Q: The target is the HTH regulatory protein GntR from Caldicellulosiruptor.

Target sequence: MLKLVISQMSNQPIYEQIKNQIKKQIIEGSLKAGDGLPSIRVLAKELNVSVITTKRAYEELEKEGFIVTVPARRTFVAGIDREKISTLGLQEIENDLKAIVQKAKILGVDLKKLLETIERLYKGEEGQR

Starting nanobody: QVQLQESGGGLVQAGGSLRLSCAASGRGFGRLNSGWFRQAPGKEREFVATISWSDGSTYYTDSVKGRFTISRDNAKNTVYLQMNSLKPDDTAVYYCAAFPDDDDDDPYSYKKQYWGQGTQVTVSS

Modelled complex:
């Protein structure tokens, strides 16, 4: 059975909790390509959430390539394309960087300072020795 | 109880064609959707194509669109995958699958699925 734990106390929206837990189970291999997933209605009933919430979670998972919905019939795990996952991850990182760069320009943070900050943050775990 | 058996795999040159068959035996195949999955060496299994039992509608993964065609012969309880313009990247074990529609009155319907044993397709450059 698909195992989802939804917290009303989390800062994360419920649809995002659903999405991330399914994604994690696919990446970890506990959900394999071809495994069936509950319909959005069945999942909404099981989690005691709206169908709008489960629909949004599935739509985002499908957009990211983790699941496939055959209309009116079945949702199932599509498989993991590790290269596609890396490409989508880089696109998300680039989008976040665009927002950070725009904010830096507005605040007058120069490029050299921004690059030094990124390098420090990237190396932060190594600085804890 | 449905049993699935793939056939038609083999060695083919790049640019060539191959037709896979999946013969179903047992009761109830006529109301099951059908699909193909594949697993390349060193990679995880991935979705290829599906066909609906009810209206024959099809859905394909992007990498095979325009080259592969799934079809179904209900009189023979057989599903086919016509693979054209084959590439070395299509080399894999191809698995047939069958599954019922979702049933909102049966919360476990999504767990019902049947698999064949697989057939090897090798595309040489």
């Amino acid at each position: 059975m698909l195992k989802l734990v939804i917290s009303q106390m989390s800062n994360q929206p419920i649809y995002e909790q659903i999405k991330n837990q399914i994604k994690k189970q696919i990446i970890e291999g506990s959900l394999k390509a071809g495994d069936g997933l509950p319909s959005i209605r069945v999942l909404a009933k099981e989690l005691n959430v709206s169908v709008i919430t489960t629909k949004r979670a599935y739509e985002e998972l499908e957009k990211e390539g983790f699941i496939v919905t055959v209309p009116a019939r079945r949702t199932f795990v599509a498989g993991i394309d590790r290269e596609k996952i890396s490409t989508l991850g880089l696109q998300e990182i680039e989008n976040d960087l665009k927002a950070i760069v725009q904010k830096a320009k507005i605040l007058g943070v120069d490029l050299k300072k921004l690059l030094e900050t990124i390098e420090r943050l990237y190396k932060g775990e190594e600085g804890q020795r | 109880q449905v049993q699935l058996q793939e056939s038609g795999g083999g060695l083919v040159q790049a640019g060539g064609s191959l037709r896979l068959s999946c013969a179903a035996s047992g009761r109830g195949f006529g109301r099951l959707n059908s699909g193909w999955f594949r697993q390349a060496p060193g990679k995880e299994r991935e979705f290829v194509a599906t066909i609906s039992w009810s209206d024959g509608s099809t859905y394909y993964t992007d990498s095979v669109k325009g080259r592969f065609t799934i079809s179904r012969d209900n009189a023979k309880n057989t599903v086919y995958l016509q693979m054209n313009s084959l590439k070395p990247d299509d080399t894999a074990v191809y698995y047939c699958a069958a599954f019922p529609d979702d049933d909102d009155d049966d919360p476990y319907s999504y767990k019902k699925q049947y698999w064949g044993q697989g057939t090897q397709v090798t595309v040489s450059s």

All structures and binding outcomes here are computed rather than measured.

Numbering each chain sequentially, is the nanobody mutant N33D+S109A predicted to bind more strongly than the start?

A: Yes, far more strongly, and it becomes the current lead. In CDR1, N33 only grazes target R73, whereas D33 forms a salt bridge with it. In CDR3, A109 keeps the hydrogen bond to target R74, which uses the backbone and needs no serine hydroxyl. The new charge pair plausibly explains the gain, though neither replacement is tested alone.

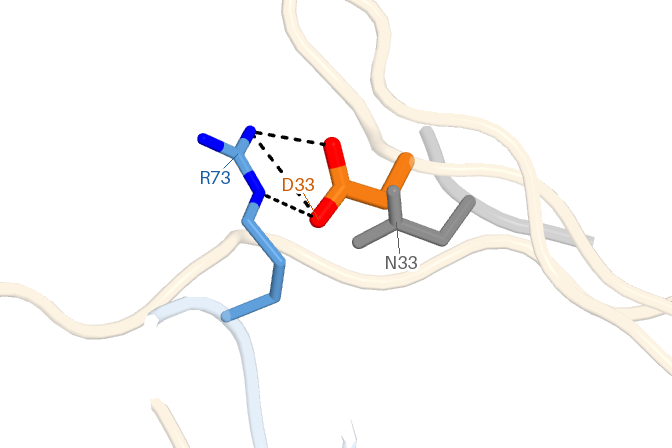
N33D beside target R73, with the old side chain gray, the new one orange and the target blue. Throughout, dashed lines are the polar contacts of just the one model drawn; the discussion ignores those that don't recur across predictions.

Q: Is D33N+Y108D expected to enhance affinity, reduce it or leave it unchanged?

A: It sharply reduces predicted affinity. Restoring asparagine gives up the salt bridge to target R73, while D108 loses the tyrosine's packing against target M1. This fits a need for negative charge at binder position 33, without isolating it.

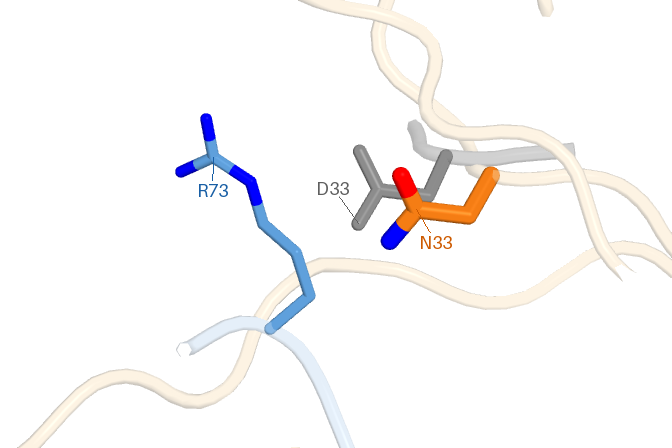
D33N beside target R73.

Q: Is F99M+Y108S predicted to improve on the current lead?

A: No, it is a large step backward. Binder F99 lies against target R74 and F76, and Y108 against target M1. The mutant has no reliable placement, so its contacts are unknown. A flat ring may suit the arginine and phenylalanine better than flexible methionine does.

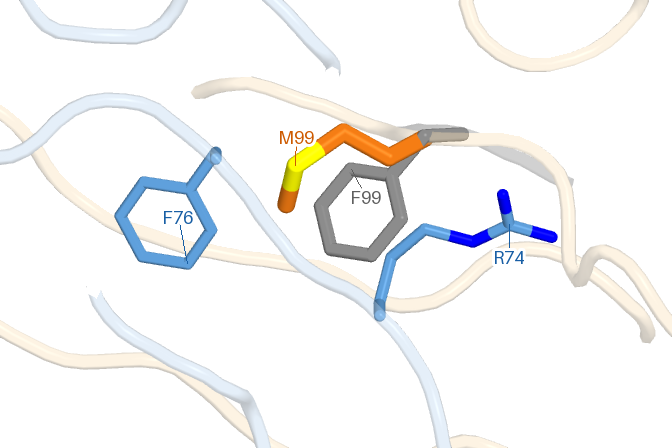
F99M with target R74 and F76.

Q: Is Y108L+A109T deleterious to modelled binding?

A: Yes, severely. In the current lead, Y108 touches target M1 and the A109 backbone bonds to target R74. Branched threonine might distort that stretch of loop, but the mutant's position is too uncertain to tell.

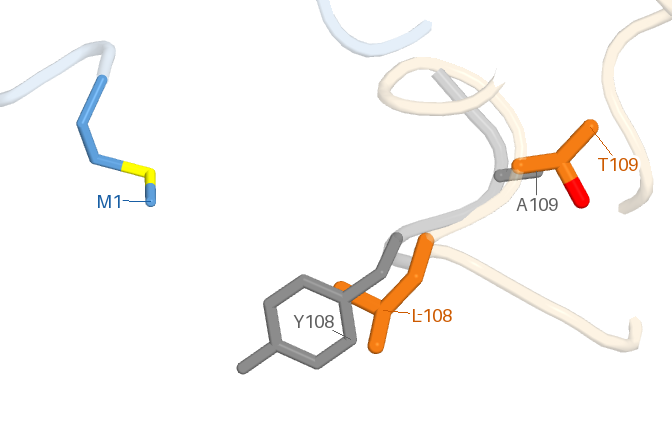
Y108L+A109T with target M1.

Q: Is Y108D+Y110D a stronger predicted binder than the current lead?

A: No, far weaker. Binder Y110 rests on target G36, L37 and P38, while its backbone bonds to target R74. No dependable complex emerges, but a short, charged aspartate seems ill suited to covering that largely nonpolar patch.

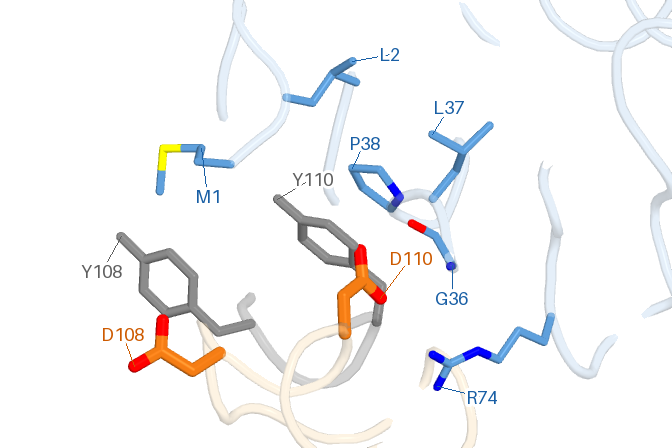
Y108D+Y110D laid onto the earlier pose, with target M1, G36, L37, P38 and R74.

Q: How would you categorise the computed effect of Y59F+P100V?

A: Strongly affinity-reducing. Y59 in CDR2 contacts target V70 and P71, and the binder's P100 backbone bonds to target R74. The replacements remove a hydroxyl and proline's rigidity. Either could matter, and there is no trustworthy structure to distinguish them.

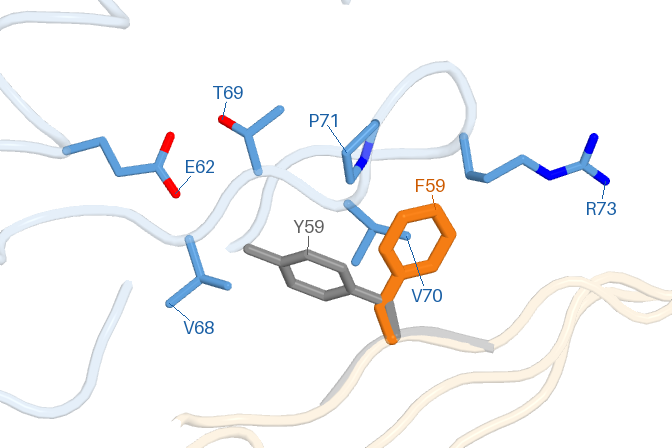
Y59F laid onto the earlier pose, near target V68, V70, P71 and R73.

Q: Do the predictions make Y110E+K112L an improvement?

A: No, a major setback. Binder K112 only brushes target R74, whereas Y110 covers target G36 through P38. The mutant cannot be placed with confidence, but trading that ring for a carboxylate looks the likelier cause.

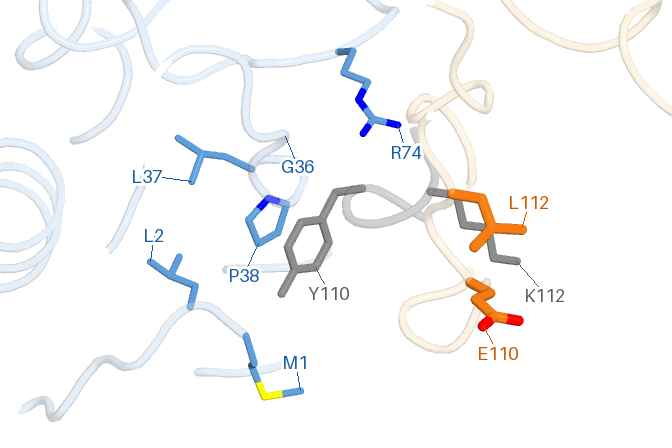
Y110E+K112L laid onto the earlier pose, with target G36, L37, P38 and R74.

Q: Is F99Y+K111P expected to harm binding?

A: Yes, greatly. Binder F99 meets target R74 and F76, and K111 meets target M1; the new contacts are unresolved. Tyrosine preserves the ring, while proline restricts the backbone right beside binder Y110, so proline may be the more disruptive replacement.

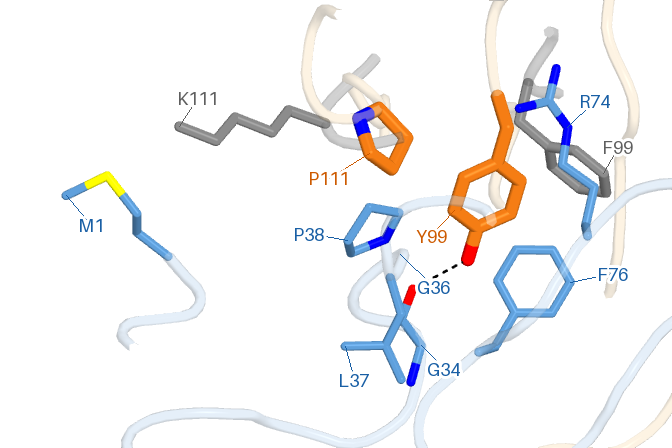
F99Y+K111P with target M1, R74 and F76.

Q: Does P107Y+K111A bind more strongly in the predictions?

A: No, about equally, so the current lead stays. Binder P107 skims target V42 and E46, while Y107 packs against both, plus target P38 and L43. A111 still touches target M1. Binder D104 gains a salt bridge to target R41, but backbone hydrogen bonds to target R73 and R74 disappear, perhaps cancelling the gains.

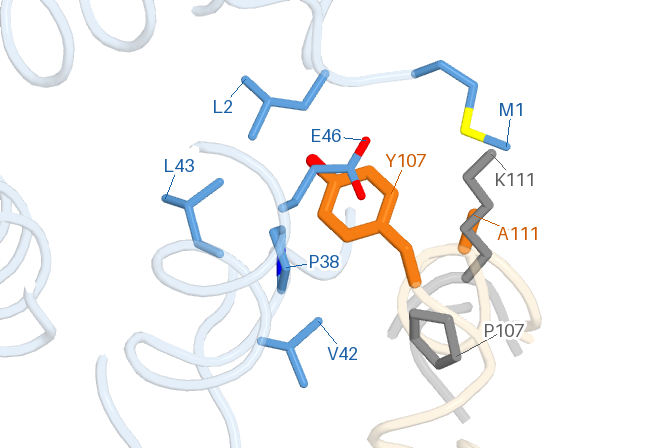
P107Y+K111A with target M1, P38, V42, L43 and E46.

Q: Which way does Y59H+Y110V move predicted affinity, if at all?

A: Far downward. The two binder tyrosines cover separate target patches, Y59 at V70 and P71, and Y110 at G36 through P38. Smaller histidine and valine probably cover them less well, although no convincing arrangement is available to confirm it.

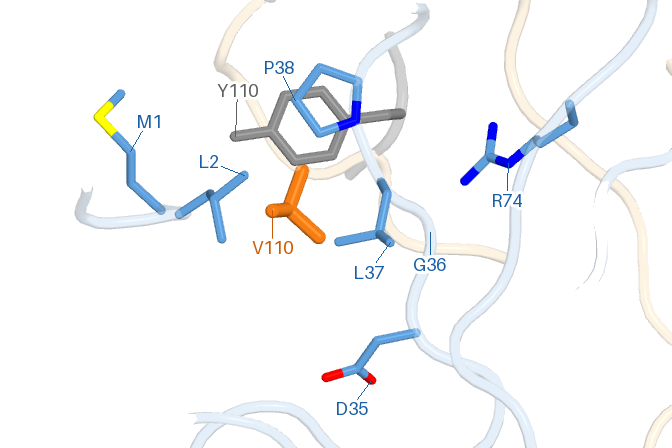
Y110V laid onto the earlier pose, with target G36, L37, P38 and R74.

Q: Is D104G+Y110G a modelled improvement on the current lead?

A: No, it is much worse. Glycines remove the side chains that meet target R41 and the patch around target P38, and may loosen CDR3. The binding geometry is uncertain. Every mutant lacking Y110 has fared badly, though always with a second replacement.

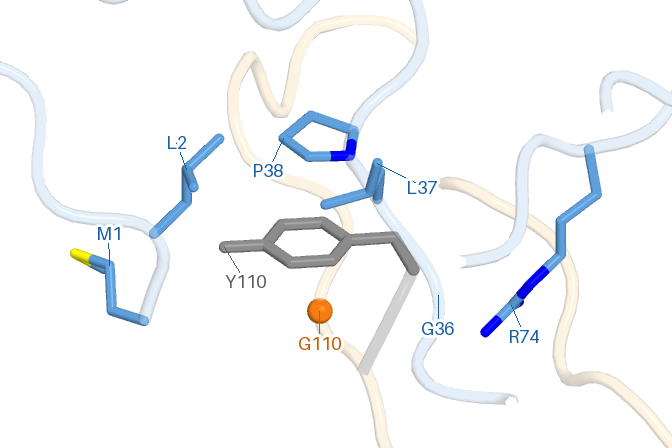
Y110G laid onto the earlier pose, with target G36, L37, P38 and R74.

Q: Is Y108D+K111L deleterious to predicted binding?

A: No, it is advantageous, and both replacements join the current lead. Y108 and K111 both lay against target M1; now D108 has no stable contact and L111 only grazes target M1 and R74. Elsewhere, binder D55 gains a salt bridge to target R73, and the K112 backbone bonds to target R74, so the benefit may be indirect. Y108D is evidently tolerable here, which casts suspicion on its earlier partners, D33N and Y110D.

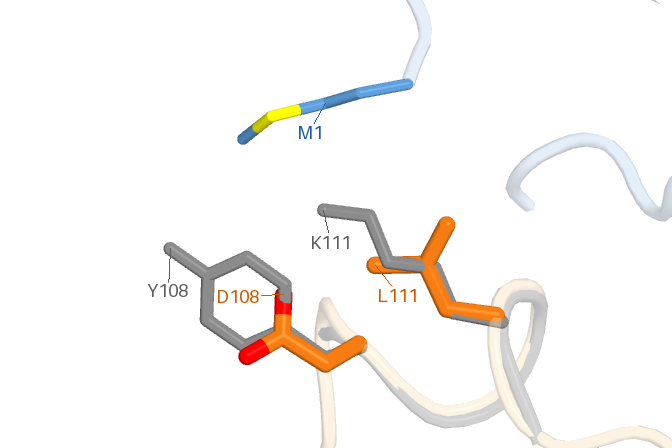
Y108D+K111L with target M1.

Q: Is D55R+P107H computed to be a stronger binder?

A: No, equivalent, and it is not carried forward. R55 loses the aspartate's salt bridge to target R73, and binder S54 loses its hydrogen bond there too. Where proline made only glancing contact, H107 lies against target V42, K45 and E46 and hydrogen-bonds to E46. These changes may offset each other.

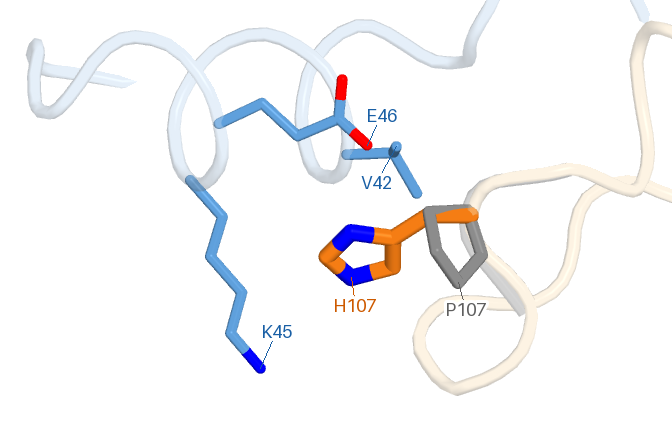
P107H with target V42, K45 and E46.

Q: Is D33E+T50F predicted to be affinity-enhancing, reducing or neutral?

A: Reducing, by a wide margin. Binder D33 pairs with target R73, and T50 lightly touches target V70. Glutamate keeps the charge but adds length, and phenylalanine adds considerable bulk. Crowding is plausible, though the mutant yields no credible complex to inspect.

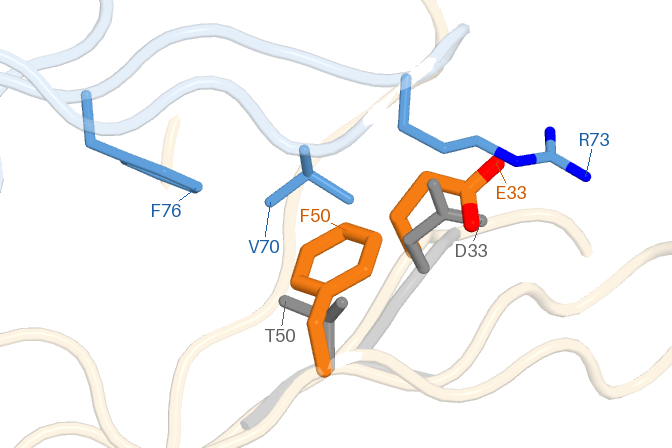
D33E+T50F laid onto the earlier pose, with target V70, R73 and F76.

Q: Is D101E+Q113K expected to improve on the current lead?

A: No, it falls far behind. Binder D101 forms a salt bridge with target R73, while Q113 hydrogen-bonds to target R74 and the backbone of target G34 and G36. The new contacts cannot be assigned. Lysine probably cannot reproduce the amide's bonds and may repel R74, while glutamate may overreach.

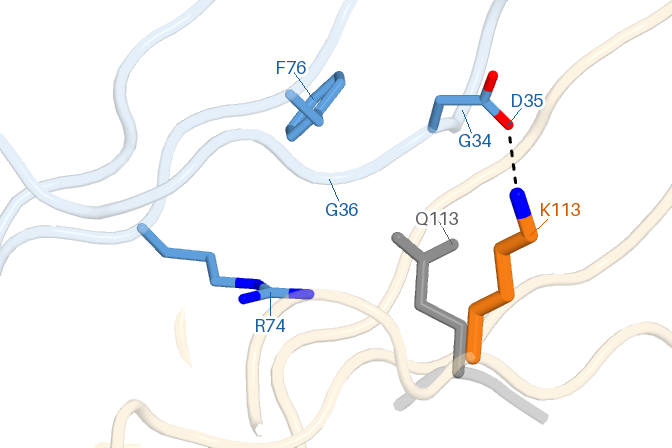
Q113K with target G34, D35, G36, R74 and F76.

Q: Does G30S+F99Y damage modelled binding?

A: No, it helps, and this mutant becomes the current lead. Binder position 30 makes no lasting contact before or after, and Y99 keeps the ring against target R74 and F76. Binder Y110 gains packing and a hydrogen bond with target L2, and T50 settles against target V70, although D55 loses its bridge to target R73. Contacts at the replaced positions do not explain the gain, but it points to proline as the problem in F99Y+K111P.

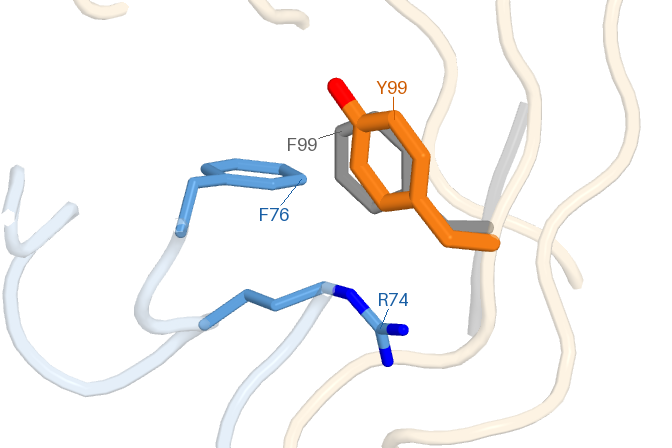
F99Y with target R74 and F76.

Q: Which design is best overall?

A: The one carrying G30S+N33D+F99Y+Y108D+S109A+K111L, predicted to bind far better than the start, with a confidently modelled interface.

Its sequence: QVQLQESGGGLVQAGGSLRLSCAASGRGFSRLDSGWFRQAPGKEREFVATISWSDGSTYYTDSVKGRFTISRDNAKNTVYLQMNSLKPDDTAVYYCAAYPDDDDDDPDAYLKQYWGQGTQVTVSS

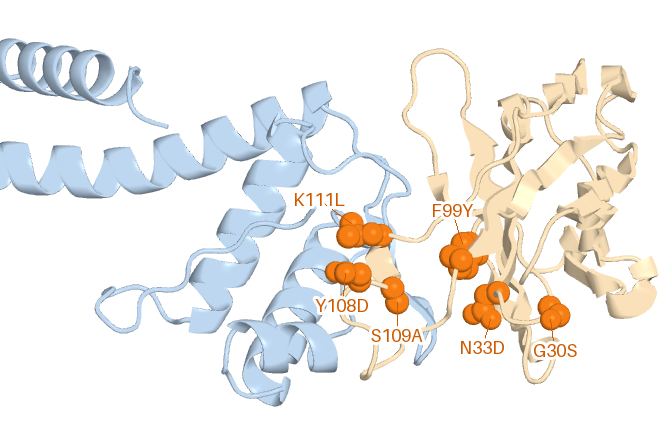
The final complex, with the target pale blue, the binder pale orange and side chains that differ from the start as orange spheres.

Q: What does this target want from a binder?

A: The predictions favor engaging two target arginines. R73 takes short acids at binder positions 33 and 101, plus hydrogen bonds from S52 and S54. R74 takes backbone bonds from binder P100, A109 and Y110, and an aromatic ring at 99 that also meets target F76.

They also favor keeping binder Y110 over target G36 through P38, Y59 against target V70 and P71, and Q113 bonded to the target backbone. In the framework, F37 and F47 supply nonpolar packing, and E44 pairs with target R82. Binder positions 55, 107, 108 and 111 allow more variety.

The replacements to avoid, all inferred from paired changes, are small or acidic residues at 110, ring loss at 99, proline at 111, lysine at 113 and extra bulk at 33 and 50.